The target is 5-hydroxyisourate hydrolase from a Chloroflexota bacterium, possibly a single domain of the protein.

Target sequence: MSTHVLDTGRGAPAAGVHVTLFKLGEDDRPIRLTQALTDDDGRVRDLLERPLSPGTYRLEFSLAGRTVADDTDDQFFRRLSIDLRIDDASRSYHVPLLVAPFSMTTYRGS

Starting minibinder sequence: SPAVRLVRYLLRHGDDEASVSEIAHVLLITQDEEAVAEVERALRDDPKLRERFREFRRSIRNPALRAAVDRVLAAQ

Backbone model:
């Protein structure tokens, strides 16, 4: 699983974003699998080092301390948490995030 | 503009299917016509980029980008 965070307000990749992946266990209890920072290109290329099992995963982006635009020292969006259903654990998934001061967009890129 | 800067970045640093999808989504969100023109110009100069956009064409939701891709592909 990978991501790419782009700042559409600044027109640049978003480096230093905390990205955390969980798998939901019994009673939807989140179990942390990994955590990484986006690199200078705004990427995390390898959130998962081993094959997934099918199930519900949670991908969490922490934007705290990240400036999205010049006038957004107090960012409105602090964190995005999304739950993903993974049925085919043999493939990789790419889930990018586009951030702006007052909007965020995520999608499955692959 | 921010969209033009992002598209230029993605064109220079992207060399796979993911970057085509990212460019398409940036253009869909920003609706920047100058940034579409940047992509059209890059398509004219890069056969590998043309092939990647041909494969992605049915997923393009921005009408201006779809038209730009169609113009370049028809000229081949």
């Amino acid at each position: 699983m990978s991501t790419h965070v782009l700042d559409t307000g600044r027109g640049a990749p978003a480096a230093g974003v905390h990205v955390t992946l969980f798998k939901l266990g019994e009673d939807d209890r989140p179990i942390r699998l990994t955590q990484a920072l986006t690199d200078d290109d705004g990427r995390v290329r390898d959130l998962l080092e081993r094959p997934l099992s099918p199930g519900t995963y949670r991908l969490e982006f922490s934007l705290a301390g990240r400036t999205v635009a010049d006038d957004t020292d107090d960012q409105f969006f602090r964190r995005l948490s999304i739950d993903l259903r993974i049925d085919d654990a043999s493939r990789s998934y790419h889930v990018p995030l586009l951030v702006a001061p007052f909007s965020m967009t995520t999608y499955r890129g692959s | 503009s921010p969209a033009v800067r992002l598209v230029r970045y993605l064109l220079r640093h992207g060399d796979d299917e993911a970057s085509v999808s990212e460019i398409a989504h940036v253009l869909l969100i920003t609706q920047d016509e100058e940034a579409v023109a940047e992509v059209e110009r890059a398509l004219r100069d890069d056969p590998k980029l043309r092939e990647r956009f041909r494969e992605f064409r049915r997923s393009i939701r921005n009408p201006a980008l779809r038209a730009a891709v169609d113009r370049v592909l028809a000229a081949q």

All structures and binding effects described here are model predictions, and none is an experimental measurement.

## Round 1: Glu22His

Glu22His, in the binder's second helix, comes out behind in the prediction. The original glutamate lies against target His4 and hydrogen-bonds to it. Histidine still touches His4, reaches target Leu6, Pro96 and Tyr107, and forms a hydrogen bond with target His94 instead. Elsewhere, binder Tyr9 gains packing and a hydrogen bond with target His4, and binder Asp16 forms a salt bridge with target Arg43.

The added contacts bring no net benefit, which suggests that a carboxylate suits target His4 better than another imidazole does. The starting design remains the incumbent.

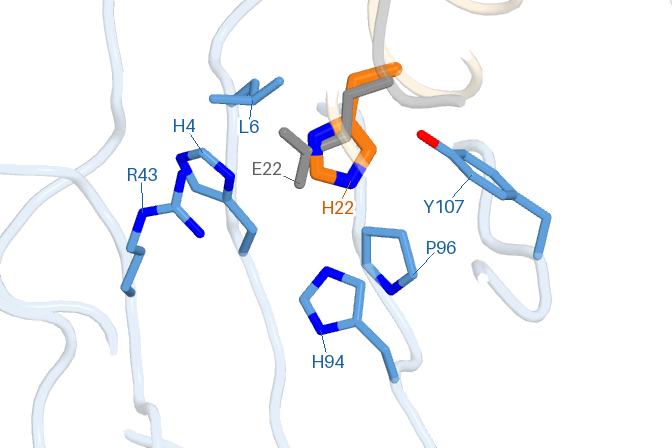
Glu22His with target His4, Leu6, Arg43, His94, Pro96 and Tyr107, showing the old side chain in gray, the new one in orange and target residues in blue. Only one of the repeated predictions is pictured each time, with dashes for its possible hydrogen bonds; some don't hold up in repeat predictions, and the text doesn't count them.

## Round 2: Leu6Phe

Leu6Phe, in the binder's first helix, ranks far lower than the incumbent. The binder's leucine nestles against target Leu6, Thr8, Gly11 and Ala12. With phenylalanine, the model cannot place the binder with confidence, so there are no reliable new contacts to compare. Both residues are hydrophobic, so the rigid ring may simply be the wrong shape for this spot. Leucine stays.

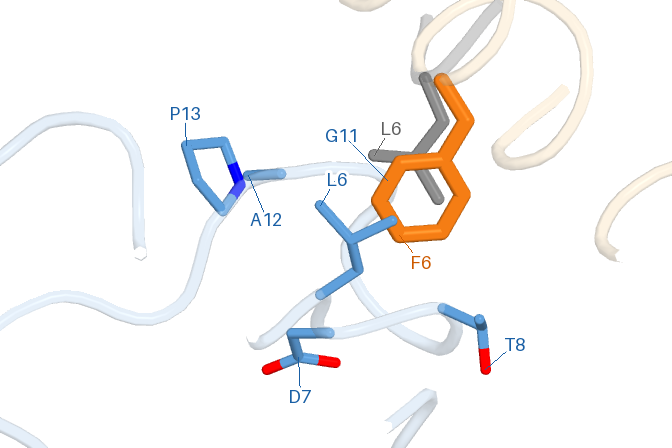
Leu6Phe in the binder, with target Leu6, Asp7, Thr8, Gly11, Ala12 and Pro13.

## Round 3: Ile29Val

With Ile29Val, in the second helix, computed binding goes up. Isoleucine rests on target Thr105, while valine contacts both Thr105 and Leu98. The neighboring binder Thr30 also comes into contact with target Thr8. Valine keeps the branched, nonpolar character of isoleucine with one carbon fewer, which plausibly lets this part of the helix settle closer to the target's strands. This variant becomes the incumbent.

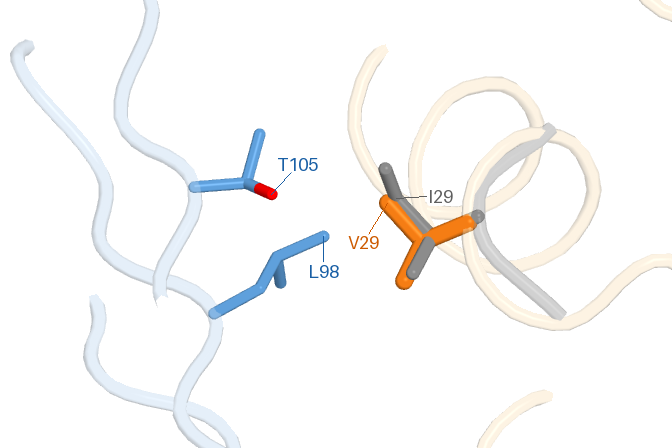
Ile29Val with target Leu98 and Thr105.

## Round 4: Tyr9Asn

Tyr9Asn, in the first helix, ranks about level with the incumbent. Tyrosine lies against target Pro13 and Asp41 and hydrogen-bonds to Asp41, whereas the shorter asparagine only grazes them. The lost contacts do not explain the even result, though tyrosine's polar interaction may contribute little overall. The mutation is not kept.

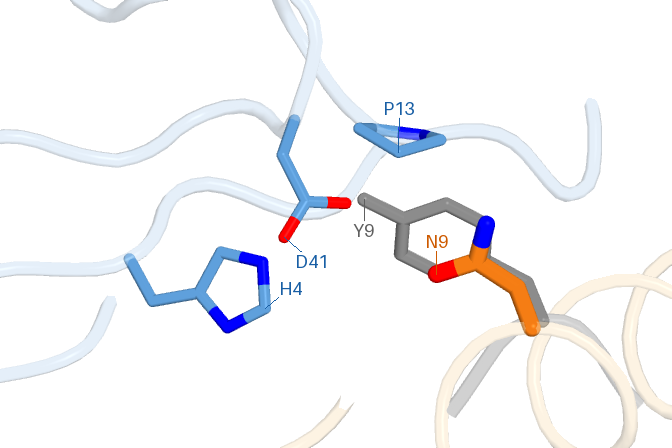
Tyr9Asn with target His4, Pro13 and Asp41.

## Round 5: Arg5Glu

Arg5Glu reverses a charge in the first helix and leaves computed binding essentially unchanged. Arginine hydrogen-bonds to the backbone of target Arg10 and leans on Gly11. Glutamate loses that bond and hardly reaches Gly11. These contacts with a target loop appear dispensable, perhaps because water can satisfy the backbone about as well. The incumbent keeps Arg5.

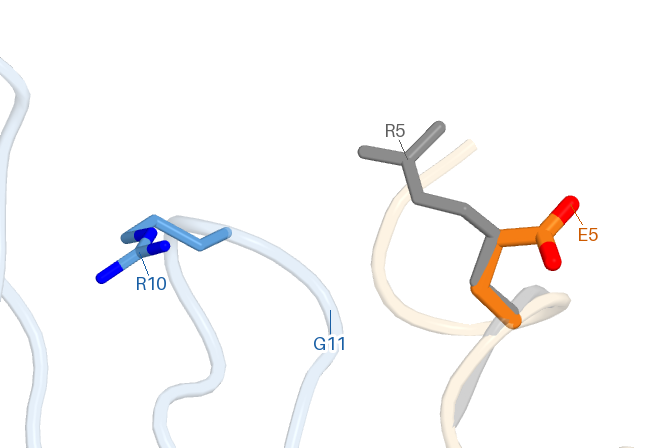
Arg5Glu with target Arg10 and Gly11.

## Round 6: Leu6Arg

Binder mutation Leu6Arg is computed to be strongly unfavorable. Leucine's packing against target Leu6, Thr8, Gly11 and Ala12 gives way to a complex with no dependable binding orientation. A long, charged side chain is probably hard to accommodate on this small, largely nonpolar patch. The mutation is dropped.

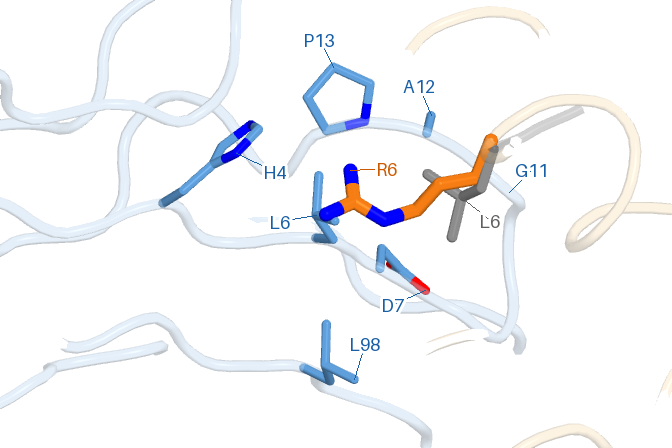
Leu6Arg, with the variant laid onto the earlier design's pose beside target His4, Leu6, Asp7, Gly11, Ala12, Pro13 and Leu98.

## Round 7: Ser21Pro

Ser21Pro, in the second helix, is roughly tied with the incumbent by the score. Serine and proline each make only glancing contact with target Tyr107, although binder Val26 loses its contact with target Leu98 in the variant. Proline often disrupts helices, but may be tolerated here because it sits near the start of one. Ser21 is retained.

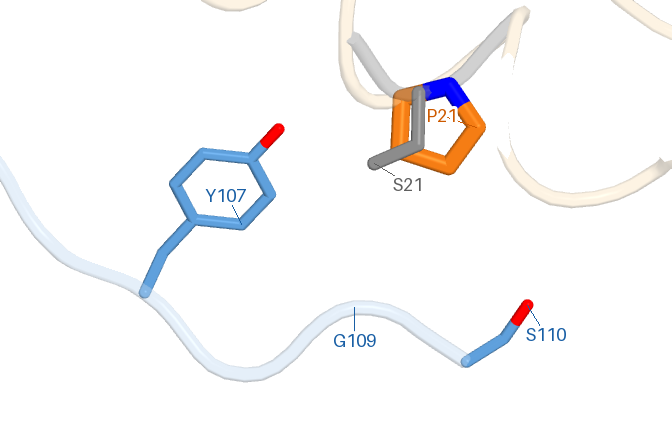
Ser21Pro with target Tyr107, Gly109 and Ser110.

## Round 8: Leu10Phe

Leu10Phe, in the first helix, is inferior by the score. Leucine touches target Leu6, and phenylalanine extends that contact to target His4. However, binder Leu6 loses its contact with target Leu6, and binder Thr30 loses target Thr8. The bulkier ring seems to gain its reach at the expense of the surrounding fit. The incumbent stands.

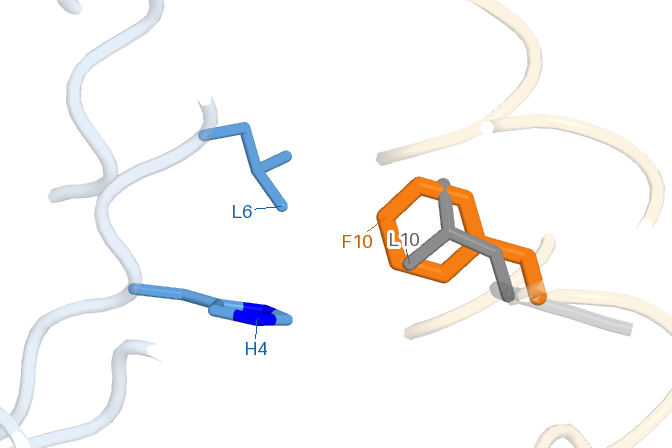
Leu10Phe with target His4 and Leu6.

## Round 9: Leu6Met

The binder's Leu6Met variant comes out behind in the prediction. Methionine preserves leucine's contacts with target Leu6, Gly11 and Ala12 but misses Thr8, and binder Thr30 also loses touch with that threonine. Methionine is nonpolar and similar in size, so the likely shortcoming is its flexible, unbranched shape. It is not carried forward.

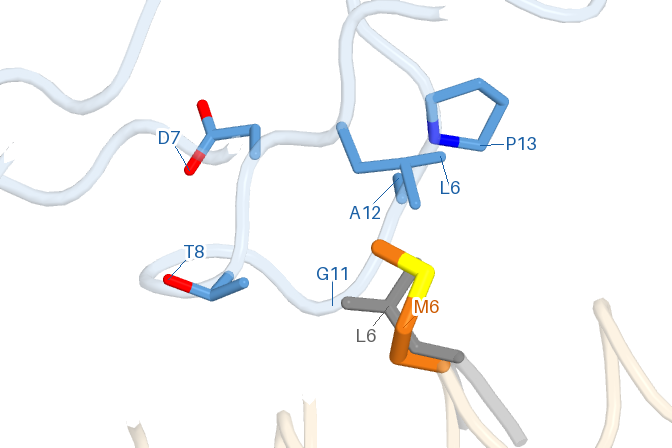
Leu6Met in the binder, with target Leu6, Asp7, Thr8, Gly11, Ala12 and Pro13.

## Round 10: Leu6Ala

Computed binding goes down sharply with binder mutation Leu6Ala. Alanine keeps the contact with target Gly11 and adds a hydrogen bond between their backbones, but gives up target Leu6, Thr8 and Ala12. Binder Thr30 again loses target Thr8. A methyl group probably leaves the space underfilled, and the new bond does not compensate. The incumbent is unchanged.

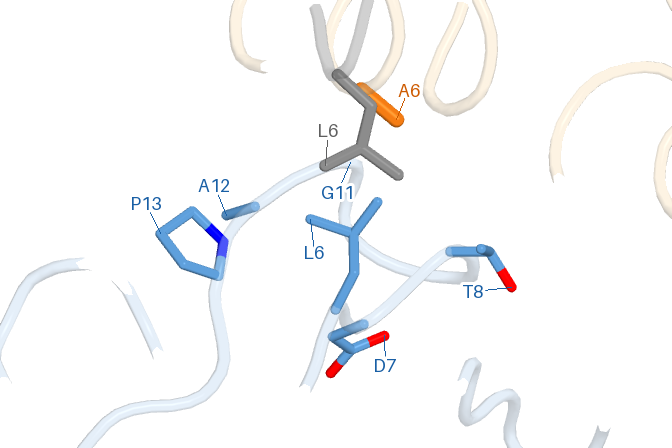
Leu6Ala in the binder, with target Leu6, Asp7, Thr8, Gly11, Ala12 and Pro13.

## Round 11: Glu17Ser

Glu17Ser, in the loop between the first two helices, is computed to be about neutral. Glutamate only brushes target Ser110, and serine has no persistent contact with the target. There is apparently little to lose here, and Glu17 stays.

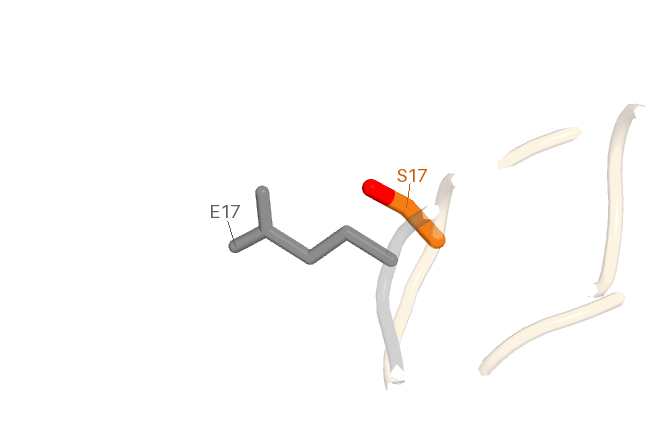
Glu17Ser, with no target residue close enough to be drawn.

## Round 12: Leu6Phe

Binder mutation Leu6Phe, now made alongside Val29, ranks far lower than the incumbent. As in round 2, leucine's contacts with target Leu6, Thr8, Gly11 and Ala12 are replaced by an uncertain placement of the binder. Taken with arginine, methionine and alanine, this suggests that the site selects for leucine's particular size and branching. Phenylalanine is again discarded.

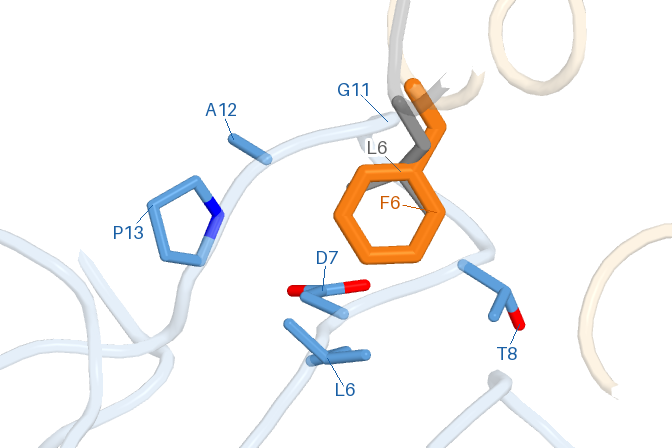
Leu6Phe in the binder, alongside target Leu6, Asp7, Thr8, Gly11, Ala12 and Pro13.

## Round 13: Ala18Tyr

Ala18Tyr, in the loop between the first two helices, is superior by the score. Alanine makes no lasting contact with the target, while tyrosine reaches across to pack against target His94. The backbone of binder His13 also gains a hydrogen bond to target Arg43, though binder Val26 loses target Leu98. An aromatic ring is a good partner for histidine, and it likely extends the interface over surface that alanine cannot reach. The new incumbent carries Tyr18 and Val29.

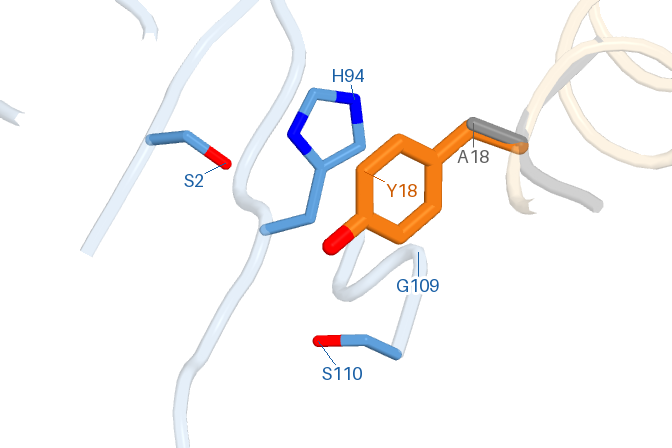
Ala18Tyr with target Ser2, His94, Gly109 and Ser110.

## Round 14: Glu22His

Glu22His, this time on the design with Tyr18 and Val29, comes out far behind in the prediction. In the incumbent, glutamate packs against target His4 and hydrogen-bonds to both His4 and His94. Histidine touches target His4, His94, Pro96 and Tyr107, but keeps only the bond to His94. Binder Asp15 gains a salt bridge with target Arg43, and binder Val26 recovers target Leu98.

As in round 1, broader contact accompanies a poorer result. Both times, residue 22 loses its charge and its hydrogen bond to target His4, making these the likeliest causes. Glu22 stays.

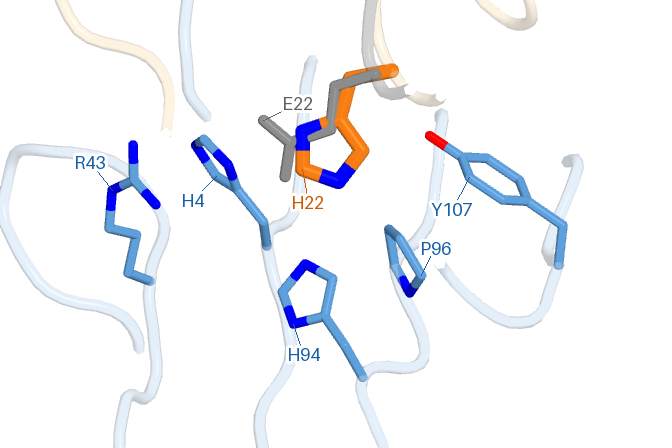
Glu22His with target His4, Arg43, His94, Pro96 and Tyr107.

## Round 15: Glu55His

Glu55His, in the fourth helix, makes no appreciable difference to computed binding. Neither side chain has a stable contact with the target. The backbone hydrogen bond from binder His13 to target Arg43 disappears at no evident cost, hinting that it is a minor contributor. The incumbent is retained.

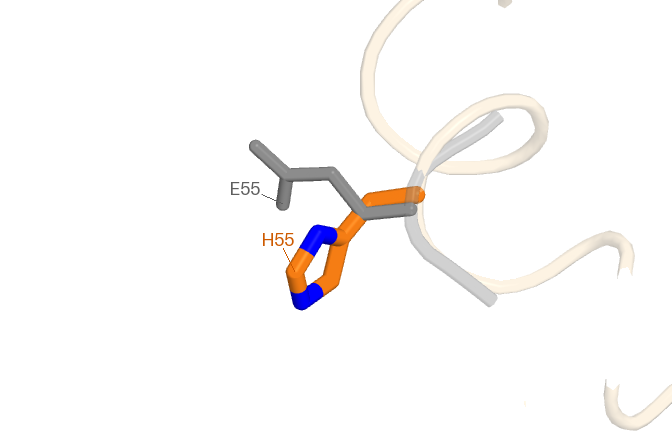
Glu55His, with no target residue near enough to be shown.

## Round 16: Tyr9Phe

Tyr9Phe, in the first helix, ranks higher than the incumbent. Tyrosine packs against target Pro13 and Asp41 and hydrogen-bonds to Asp41, including its backbone. Phenylalanine gives up those bonds, keeps the packing and adds target His4 and Leu6. Binder Tyr18 also gains contact with target Ser110.

Removing the hydroxyl may free the ring to sit closer to the target's strand. This fits round 4, where asparagine also loses hydrogen bonding to Asp41 without penalty but offers no new packing. The mutation is kept.

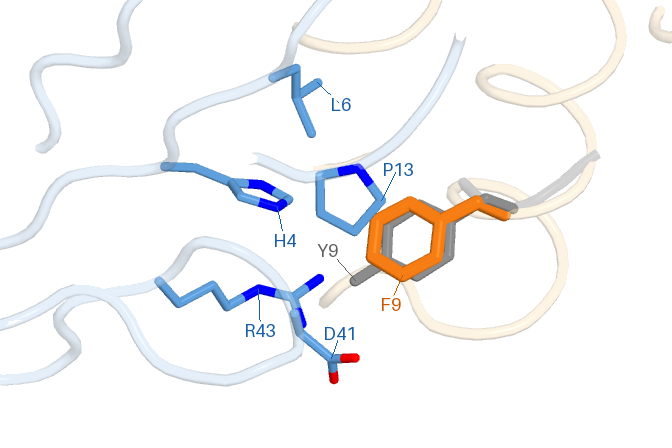
Tyr9Phe with target His4, Leu6, Pro13, Asp41 and Arg43.

## The resulting design

The best design combines Tyr9Phe, Ala18Tyr and Ile29Val. It ranks far higher than the starting design, and its interface is predicted with confidence.

Final sequence: SPAVRLVRFLLRHGDDEYSVSEIAHVLLVTQDEEAVAEVERALRDDPKLRERFREFRRSIRNPALRAAVDRVLAAQ

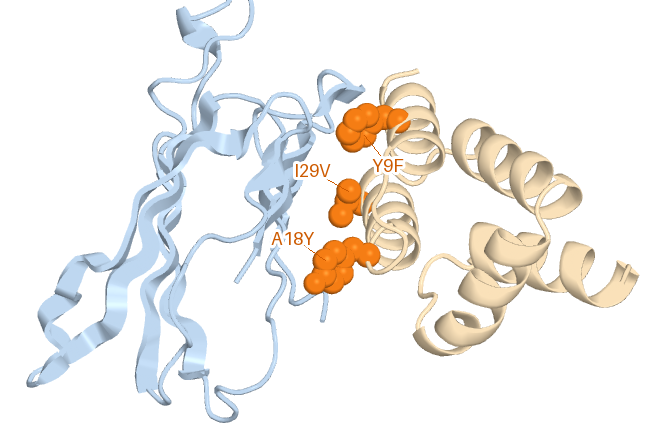
The whole final complex, with the target in pale blue, the binder in pale orange and the side chains that differ from the start as orange spheres.

## What this target wants from a binder

The predictions favor a closely fitted nonpolar face on the first helix. Binder position 6 is especially sensitive, preferring leucine against target Leu6, Thr8, Gly11 and Ala12. Position 9 does best with phenylalanine spanning target His4, Leu6, Pro13 and Asp41, while position 10 prefers leucine to a larger ring.

On the second helix, the predictions favor glutamate at position 22, hydrogen-bonded to target His4 and His94, and a compact valine at position 29 against target Leu98 and Thr105. In the connecting loop, they favor tyrosine at position 18, against target His94 and Ser110. Binder Asp15 also forms salt bridges with target Arg43 and Arg45 in the final model, although no mutation tests their value. Binder positions 5, 17, 21 and 55 each tolerate the one substitution tried.

The changes to avoid, by these predictions, are aromatic, charged, unbranched or very small replacements for binder Leu6, extra bulk at position 10, and histidine in place of Glu22, even though it touches more of the target.